# A minibinder against NAD(P)H-dependent oxidoreductase subunit E

The surface this binder covers runs from the target's N-terminal helices, across a proline-containing loop, to its acidic C-terminal helix. The target is NAD(P)H-dependent oxidoreductase subunit E from Bacillota, and the 77-residue minibinder meets it with helices 1 and 4.

Target sequence: MTAIKEVVNRFGKEEALLLQVILAVQDADPQNHLSEEAVNEISREMNISRSRVYSTASFYSEISLKPRGMHIIRICTNAPCENANKASILAAIKQELGIKIGQTTTDGLFSLESVNCLGACYMSPAIKIDDAVYGDLTPEAAVAIIRNLRKEYQNEQNA

Starting binder: GSGGSSEAARDFLILARLMMMDVREGKAKVEDFEDEFRKFFEDEEDFKEFMELLRENKDNPYEFKRIAKRFYIRLFR

In silico complex, binder last:
Amino acid sequence: MTAIKEVVNRFGKEEALLLQVILAVQDADPQNHLSEEAVNEISREMNISRSRVYSTASFYSEISLKPRGMHIIRICTNAPCENANKASILAAIKQELGIKIGQTTTDGLFSLESVNCLGACYMSPAIKIDDAVYGDLTPEAAVAIIRNLRKEYQNEQNA
Amino acid sequence: GSGGSSEAARDFLILARLMMMDVREGKAKVEDFEDEFRKFFEDEEDFKEFMELLRENKDNPYEFKRIAKRFYIRLFR
Repeated sequence: MTAIKEVVNRFGKEEALLLQVILAVQDADPQNHLSEEAVNEISREMNISRSRVYSTASFYSEISLKPRGMHIIRICTNAPCENANKASILAAIKQELGIKIGQTTTDGLFSLESVNCLGACYMSPAIKIDDAVYGDLTPEAAVAIIRNLRKEYQNEQNA
Repeated sequence: GSGGSSEAARDFLILARLMMMDVREGKAKVEDFEDEFRKFFEDEEDFKEFMELLRENKDNPYEFKRIAKRFYIRLFR
């Protein structure tokens, strides 16, 4: 019995629930994506064709068919909320990570993504890392958060 | 042991997500999942730490998920 079978049992096998199943499986994936293996298992357990699972996954921007970092850093690039402060924070993050928007660090720990809205414009400048929103940021504060997550990863590797 | 390590790692994180859902909905307690999680741990102190951290953070979904990722790293990386 696979854990994906348990997810399907929890939600149900109806095709209307396919998106919810996909999102739950992606959320639990250590590379934050819907793997080929997961597609195969969802298809089998829900009795929904692989092409239908892929079609659904491809339609929704929240779903990634490609591996991403363990932590997803999202920054709003929408001009109405902020300009100069966002640019300096983004530049600091790019410099700290050594990557551009749309890329993943070589250690697989971070991906950097742009979004239109974080739902936290009142906290601008803000970033979202996974499920946590960090507002009223400076470049130094953003870098500190990243370094703390790296330290946590290193500590768990050494434990 | 051979085999299964990537599947086991995925299973661990999926189980943690299912537990979080049930606990948040009031359908279960963290303690109800002890037997299911124990099989992923060789070290009793790691298991105790994991369960205590989840128990302490049952009302904070972000911390709950973060604890699961921390132990994913410890157990499978």

All structures and outcomes here come from computational prediction of the interface, not from measurement. Each variant is built on, and compared with, the incumbent, the best design so far. Mutations always refer to the binder.

## L13W+R17F+E25Y

In binder helix 1, L13 rests on target A28 and P30, R17 lies over target A24 and A28 while pairing with D27, and E25 pairs with target R10. In the model, these mutations appear to leave the binder worse at binding. W13 and F17 keep the nonpolar contacts, but the salt bridges disappear and Y25 finds no steady partner. Lost charge pairing or aromatic bulk could be responsible.

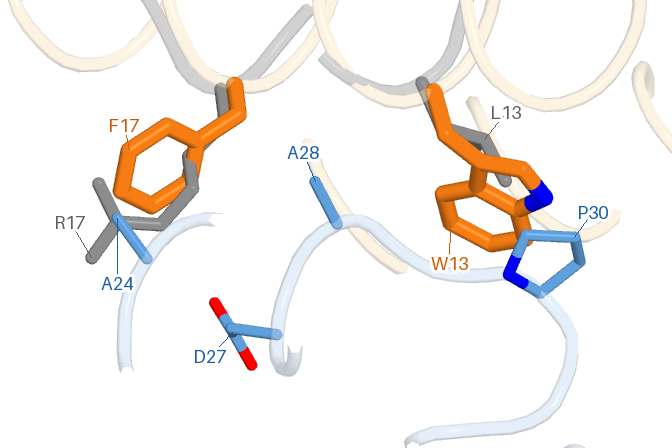
R17F and L13W beside target A24, D27, A28 and P30, with old side chains gray, new ones orange and target residues blue. In every panel, a dashed line is a polar contact in that particular model; the discussion ignores those that don't recur across predictions.

## E36R+I73V

E36, in binder helix 2, has no steady partner, while I73 in helix 4 sits against target M70, Y153, E156 and Q157. Predicted affinity increases, and this variant becomes the incumbent. V73 keeps the same neighbours, and R36 forms a salt bridge with target E6. Turning an acid into a base near that glutamate is the likelier benefit, though neither mutation is tested alone.

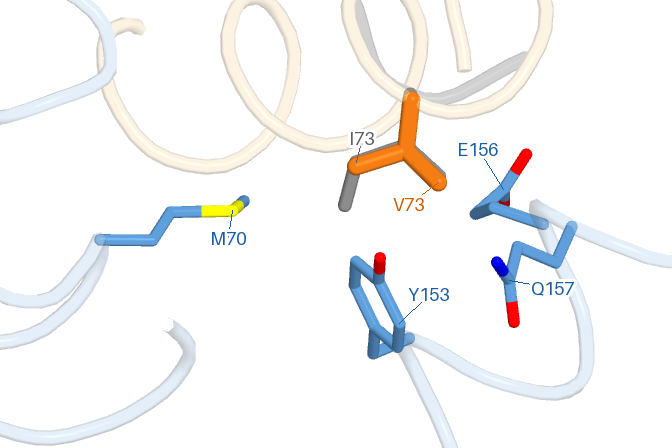
I73V among target M70, Y153, E156 and Q157.

## M21Y+K65H+R70L

Binder M21 touches target R10 and F11; in helix 4, K65 pairs with target D27 and D131, and R70 with target E156. The complex is predicted to form about as readily, so the incumbent stays. Y21 also reaches target A24, H65 hydrogen-bonds to the target D27 backbone, and L70 lies against target E152 and E156. Binder R17 picks up target D131, which may help offset the lost salt bridges.

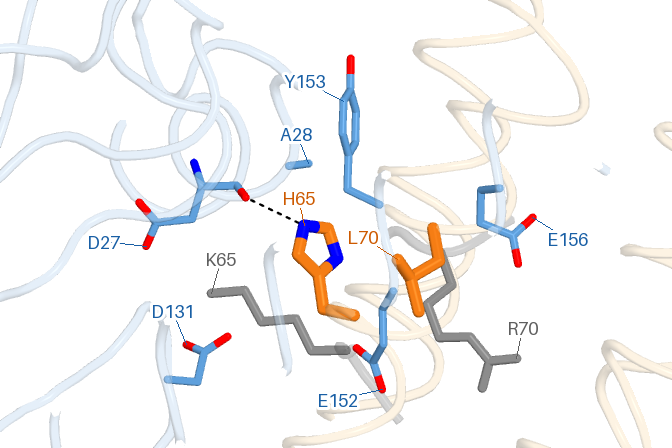
R70L and K65H with target D27, A28, D131, E152 and E156.

## D11I+R36F+Y62H

Binder D11 touches target A3, R36 pairs with target E6, and Y62 in helix 4 covers target D131 and A132. For this variant, computed binding strength shrinks sharply. I11 still meets target A3, but F36 loses the salt bridge and H62 retains only target A132. Either loss could account for the fall.

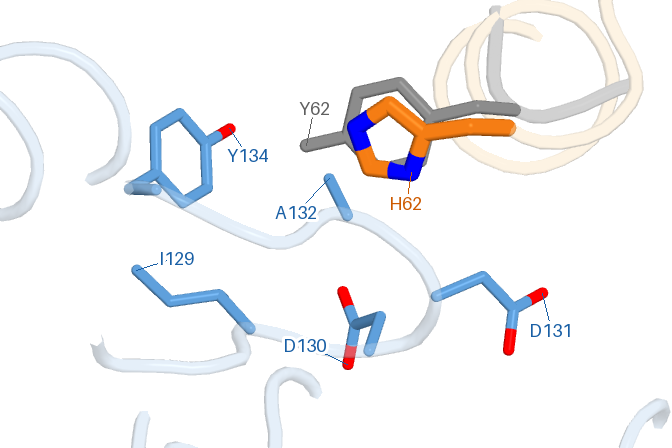
Y62H near target D131, A132 and Y134.

## D11A+R17L

In helix 1, D11 lies against target A3, and R17 spans target A24, D27 and A28. The predicted consequence is a gain in binding, and both mutations are carried forward. A11 only grazes target A3, while L17 gives up the salt bridge and stays on the target alanines. Binder I14 now reaches target I4 and V7, although L18 leaves that valine. Smaller, uncharged side chains may let the helix settle better on this nonpolar patch.

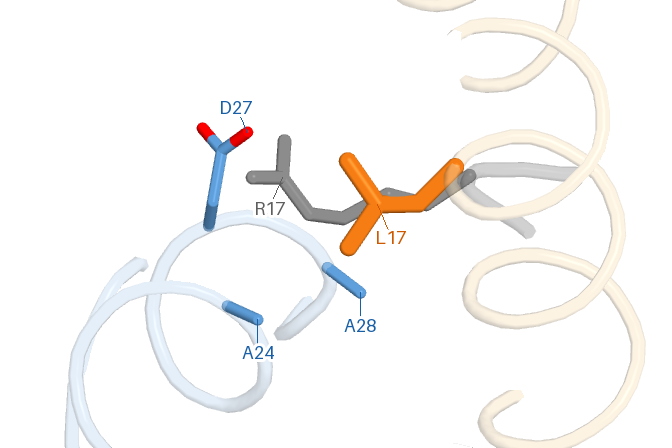
R17L against target A24, D27 and A28.

## D22K+Y72F+R77H

Binder D22 pairs with target R10, Y72 touches target P30 and M70, and the terminal R77 hydrogen-bonds to target Y153. In the model, the binder comes out far worse at binding. F72 preserves the packing, but K22 and H77 both disengage. I suspect the lysine, which puts a positive charge near the target arginine, though the other mutations may contribute.

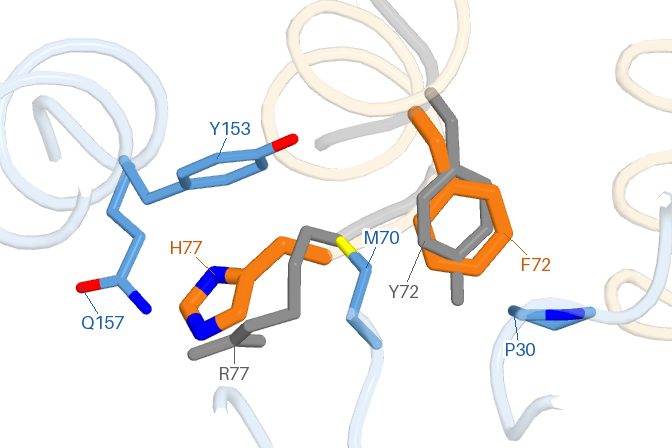
Y72F and R77H with target P30, M70, Y153 and Q157.

## N60S+K69R+Y72M

N60 sits in a binder loop without steady target contact. In helix 4, K69 hydrogen-bonds to the backbone of target M70, and Y72 touches target P30 and M70. Predicted affinity increases, giving a new incumbent. R69 switches to the target loop, bonding to N32 and the backbone of D27 and D29. M72 keeps target P30, which binder R10 now also touches, and S60 stays unengaged. Arginine's branched hydrogen-bonding group plausibly suits that loop.

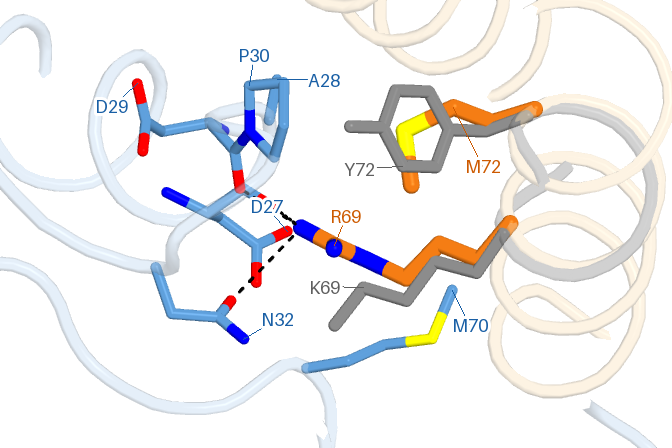
K69R and Y72M with target D27, D29, P30, N32 and M70.

## A9S+R10L+R69P

Binder A9 touches target P30, binder R10 contacts target I4, P30 and S35, and R69 holds the target loop. The complex is predicted to form far less readily, and no reliable placement emerges from which to read contacts. Proline cannot supply arginine's hydrogen bonds and probably distorts helix 4, but the helix 1 mutations may also hurt.

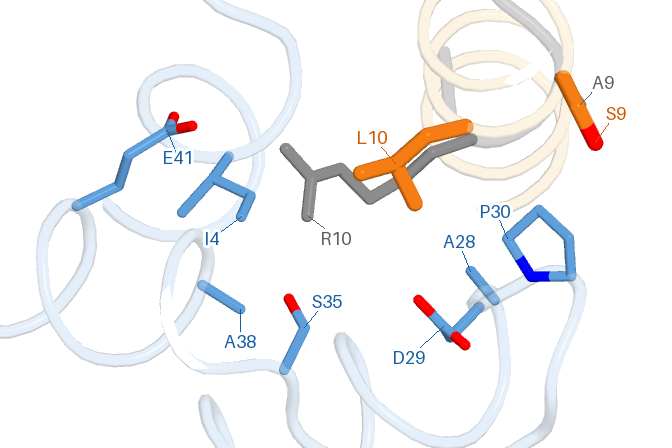
R10L and A9S laid onto the incumbent's pose, near target I4, P30, S35 and E41.

## S6M+K65E+R74K

Binder S6 brushes target P30, K65 pairs with target D27 and D131, and R74 pairs with target E156. Computed binding strength drops steeply, and again the binder cannot be placed with confidence. Since a variant with histidine at position 65 holds up, repulsion between E65 and the target aspartates seems a better explanation than simply losing the lysine.

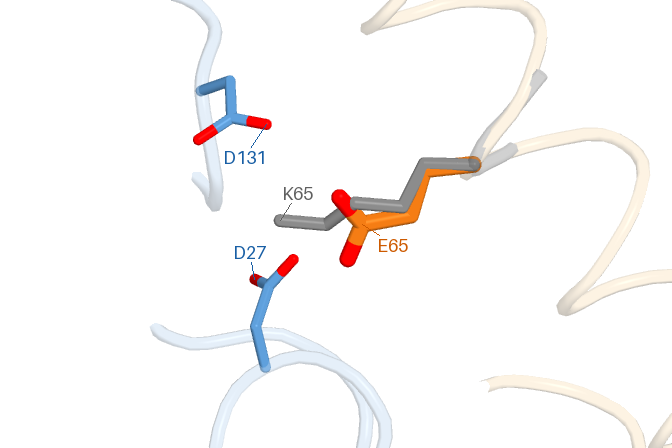
K65E laid onto the incumbent's pose, beside target D27 and D131.

## A11T+L18P+R36K

Binder A11 grazes target A3, L18 lies against target E6 and R10, and R36 pairs with target E6. The predicted result is a large loss of binding. T11 remains marginal, P18 keeps only target R10, and K36 makes no salt bridge despite its charge. Binder R10 and I14 also leave target I4, and L17 leaves target A24, as one might expect if proline disturbs helix 1.

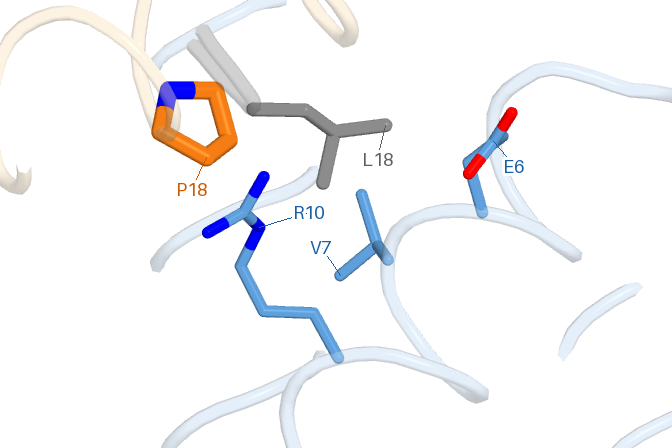
L18P beside target E6, V7 and R10.

## M21W+D22E

Late in helix 1, M21 touches target R10 and F11, and D22 pairs with the same arginine. In the model, the binder appears no better or worse at binding, and the incumbent stays. W21 extends to target A24, while E22 only skims target R10. Added packing may balance the lost salt bridge, or neither may matter much.

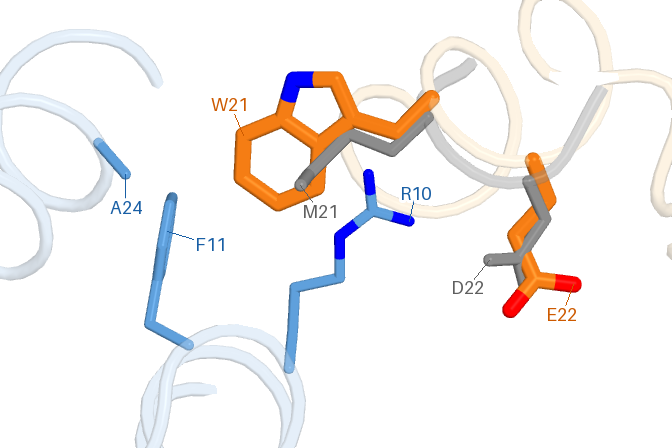
M21W and D22E with target R10, F11 and A24.

## L18W+K65R

Binder L18 contacts target E6 and R10, and K65 bridges target D27 and D131. Predicted affinity decreases greatly. W18 adds target V7, and R65 bonds to target D27 and N32 but drops D131. Elsewhere, binder E25 loses its salt bridge, and binder R10 and I14 shift partners. The indole may displace helix 1, although the lost link to target D131 could also count.

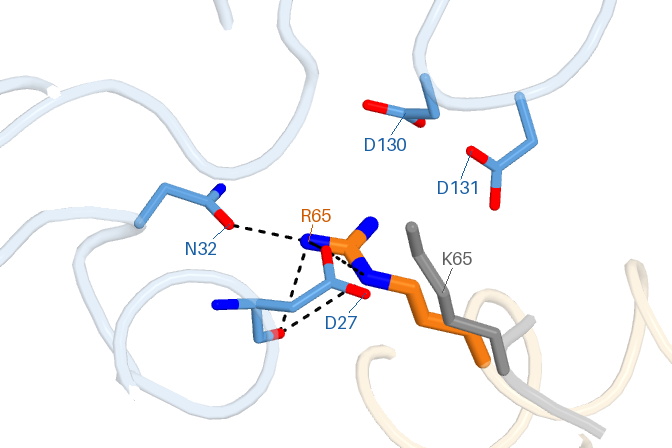
K65R with target D27, N32, D130 and D131.

## R24K+P61A

Neither R24 in binder helix 1 nor P61 at the start of helix 4 makes steady contact with the target. The complex is expected to form about as readily, and neither mutation is kept. K24 and A61 are likewise unengaged, which probably explains why so little changes.

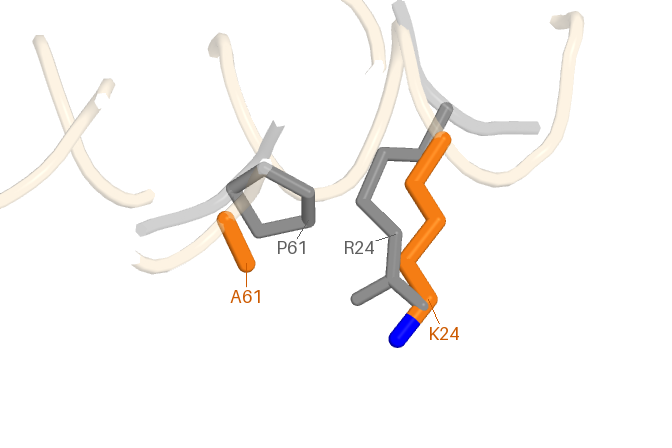
R24K and P61A, with no target residue close enough to draw.

## S5R+S6L+E7R

At the start of helix 1, S6 brushes target P30, while S5 and E7 have no steady partners. Computed binding strength grows, and this variant becomes the incumbent. L6 settles against target P30 and Q31, R7 pairs with target E37, and R5 stays free. The interface seems to extend at its edge, with packing and charge complementarity both plausible contributors.

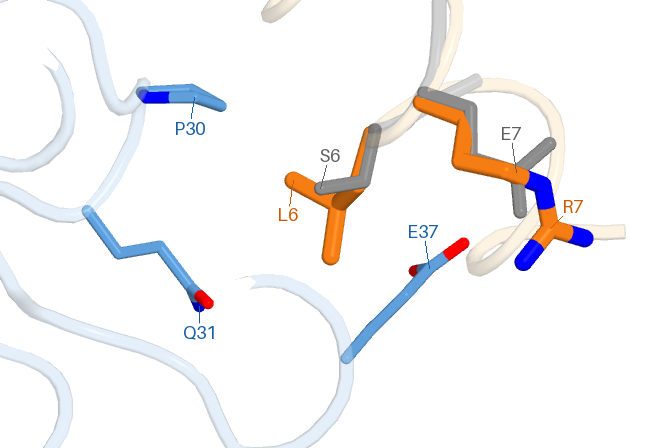
S6L and E7R with target P30, Q31 and E37.

## Y62W+R70S+R74M

Along helix 4, Y62 covers target D131 and A132, and R70 and R74 both pair with target E156. The predicted effect is a loss of binding. W62 loses steady contact, S70 hydrogen-bonds to target E156, and M74 hardly reaches it. The earlier R70L variant holds up with R74 present, so removing both arginines may be the problem, as may the lost tyrosine packing.

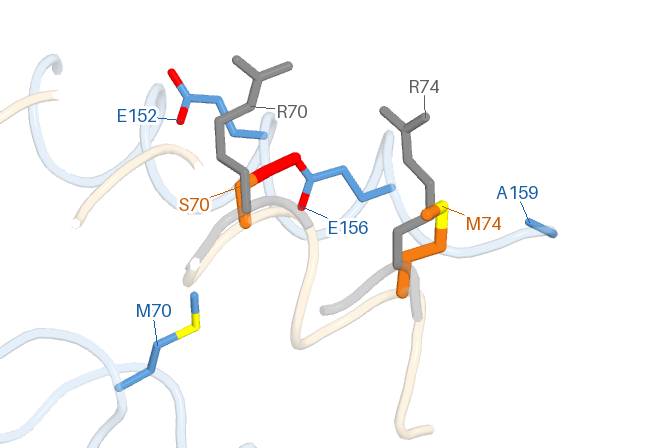
R70S and R74M near target M70, E152, E156 and A159.

## D22Q+E25W

Binder D22 and E25 both form salt bridges with target R10. In the model, these mutations leave the binder worse at binding. Q22 still touches the arginine, W25 finds no steady partner, and binder R10 and I14 leave target I4. Removing both acids probably leaves the target arginine's charge poorly compensated.

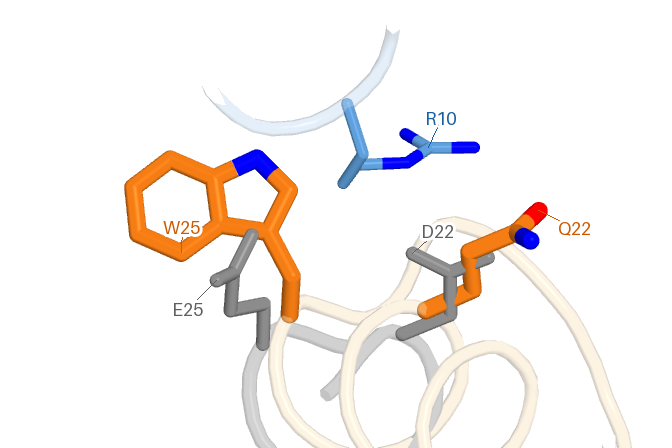
D22Q and E25W beside target R10.

## The design carrying S5R+S6L+E7R+D11A+R17L+E36R+N60S+K69R+Y72M+I73V

The best design overall is the incumbent established by S5R+S6L+E7R. It is predicted to bind far better than the starting binder, and its interface is modelled with confidence.

Final binder: GSGGRLRAARAFLILALLMMMDVREGKAKVEDFEDRFRKFFEDEEDFKEFMELLRENKDSPYEFKRIARRFMVRLFR

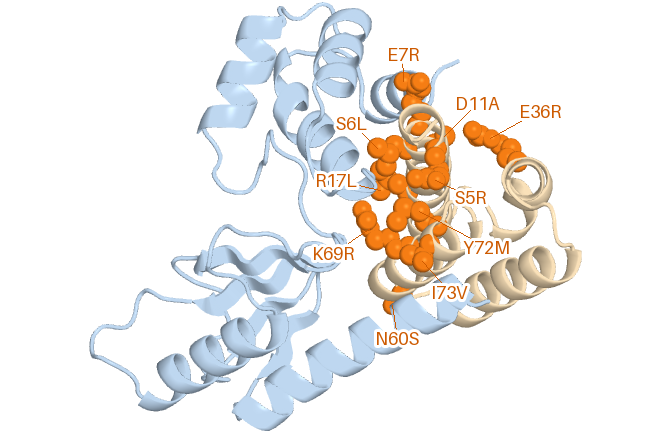
The whole final complex, with the target pale blue, the binder pale orange and side chains that differ from the start as orange spheres.

## What this target wants from a binder

The predictions favor a nonpolar face of moderately sized side chains on helix 1. Binder L6, A9 and L13, joined by M72 from helix 4, gather around target P30, while I14, L17, L18 and M21 cover the target's N-terminal helices. On helix 4, Y62 covers target D131 and A132, and V73 fits against target M70 and Y153.

Around that packing, they favor complementary charges. Binder R7 and R10 face target E37, R36 faces target E6, K65 faces target D27 and D131, and R66, R70 and R74 face the acidic C-terminal helix. Binder R69 supplies hydrogen bonds to the target loop. Target R10 calls for acidic partners at binder positions 22 and 25, and every variant that loses the E25 salt bridge fares worse.

Because the mutations come in groups, these preferences remain inferences. The predictions argue against proline within the contact helices, charge reversal at binder positions 22 and 65, aromatics at 25, a bulky ring at 18, and replacing binder R36 or Y62.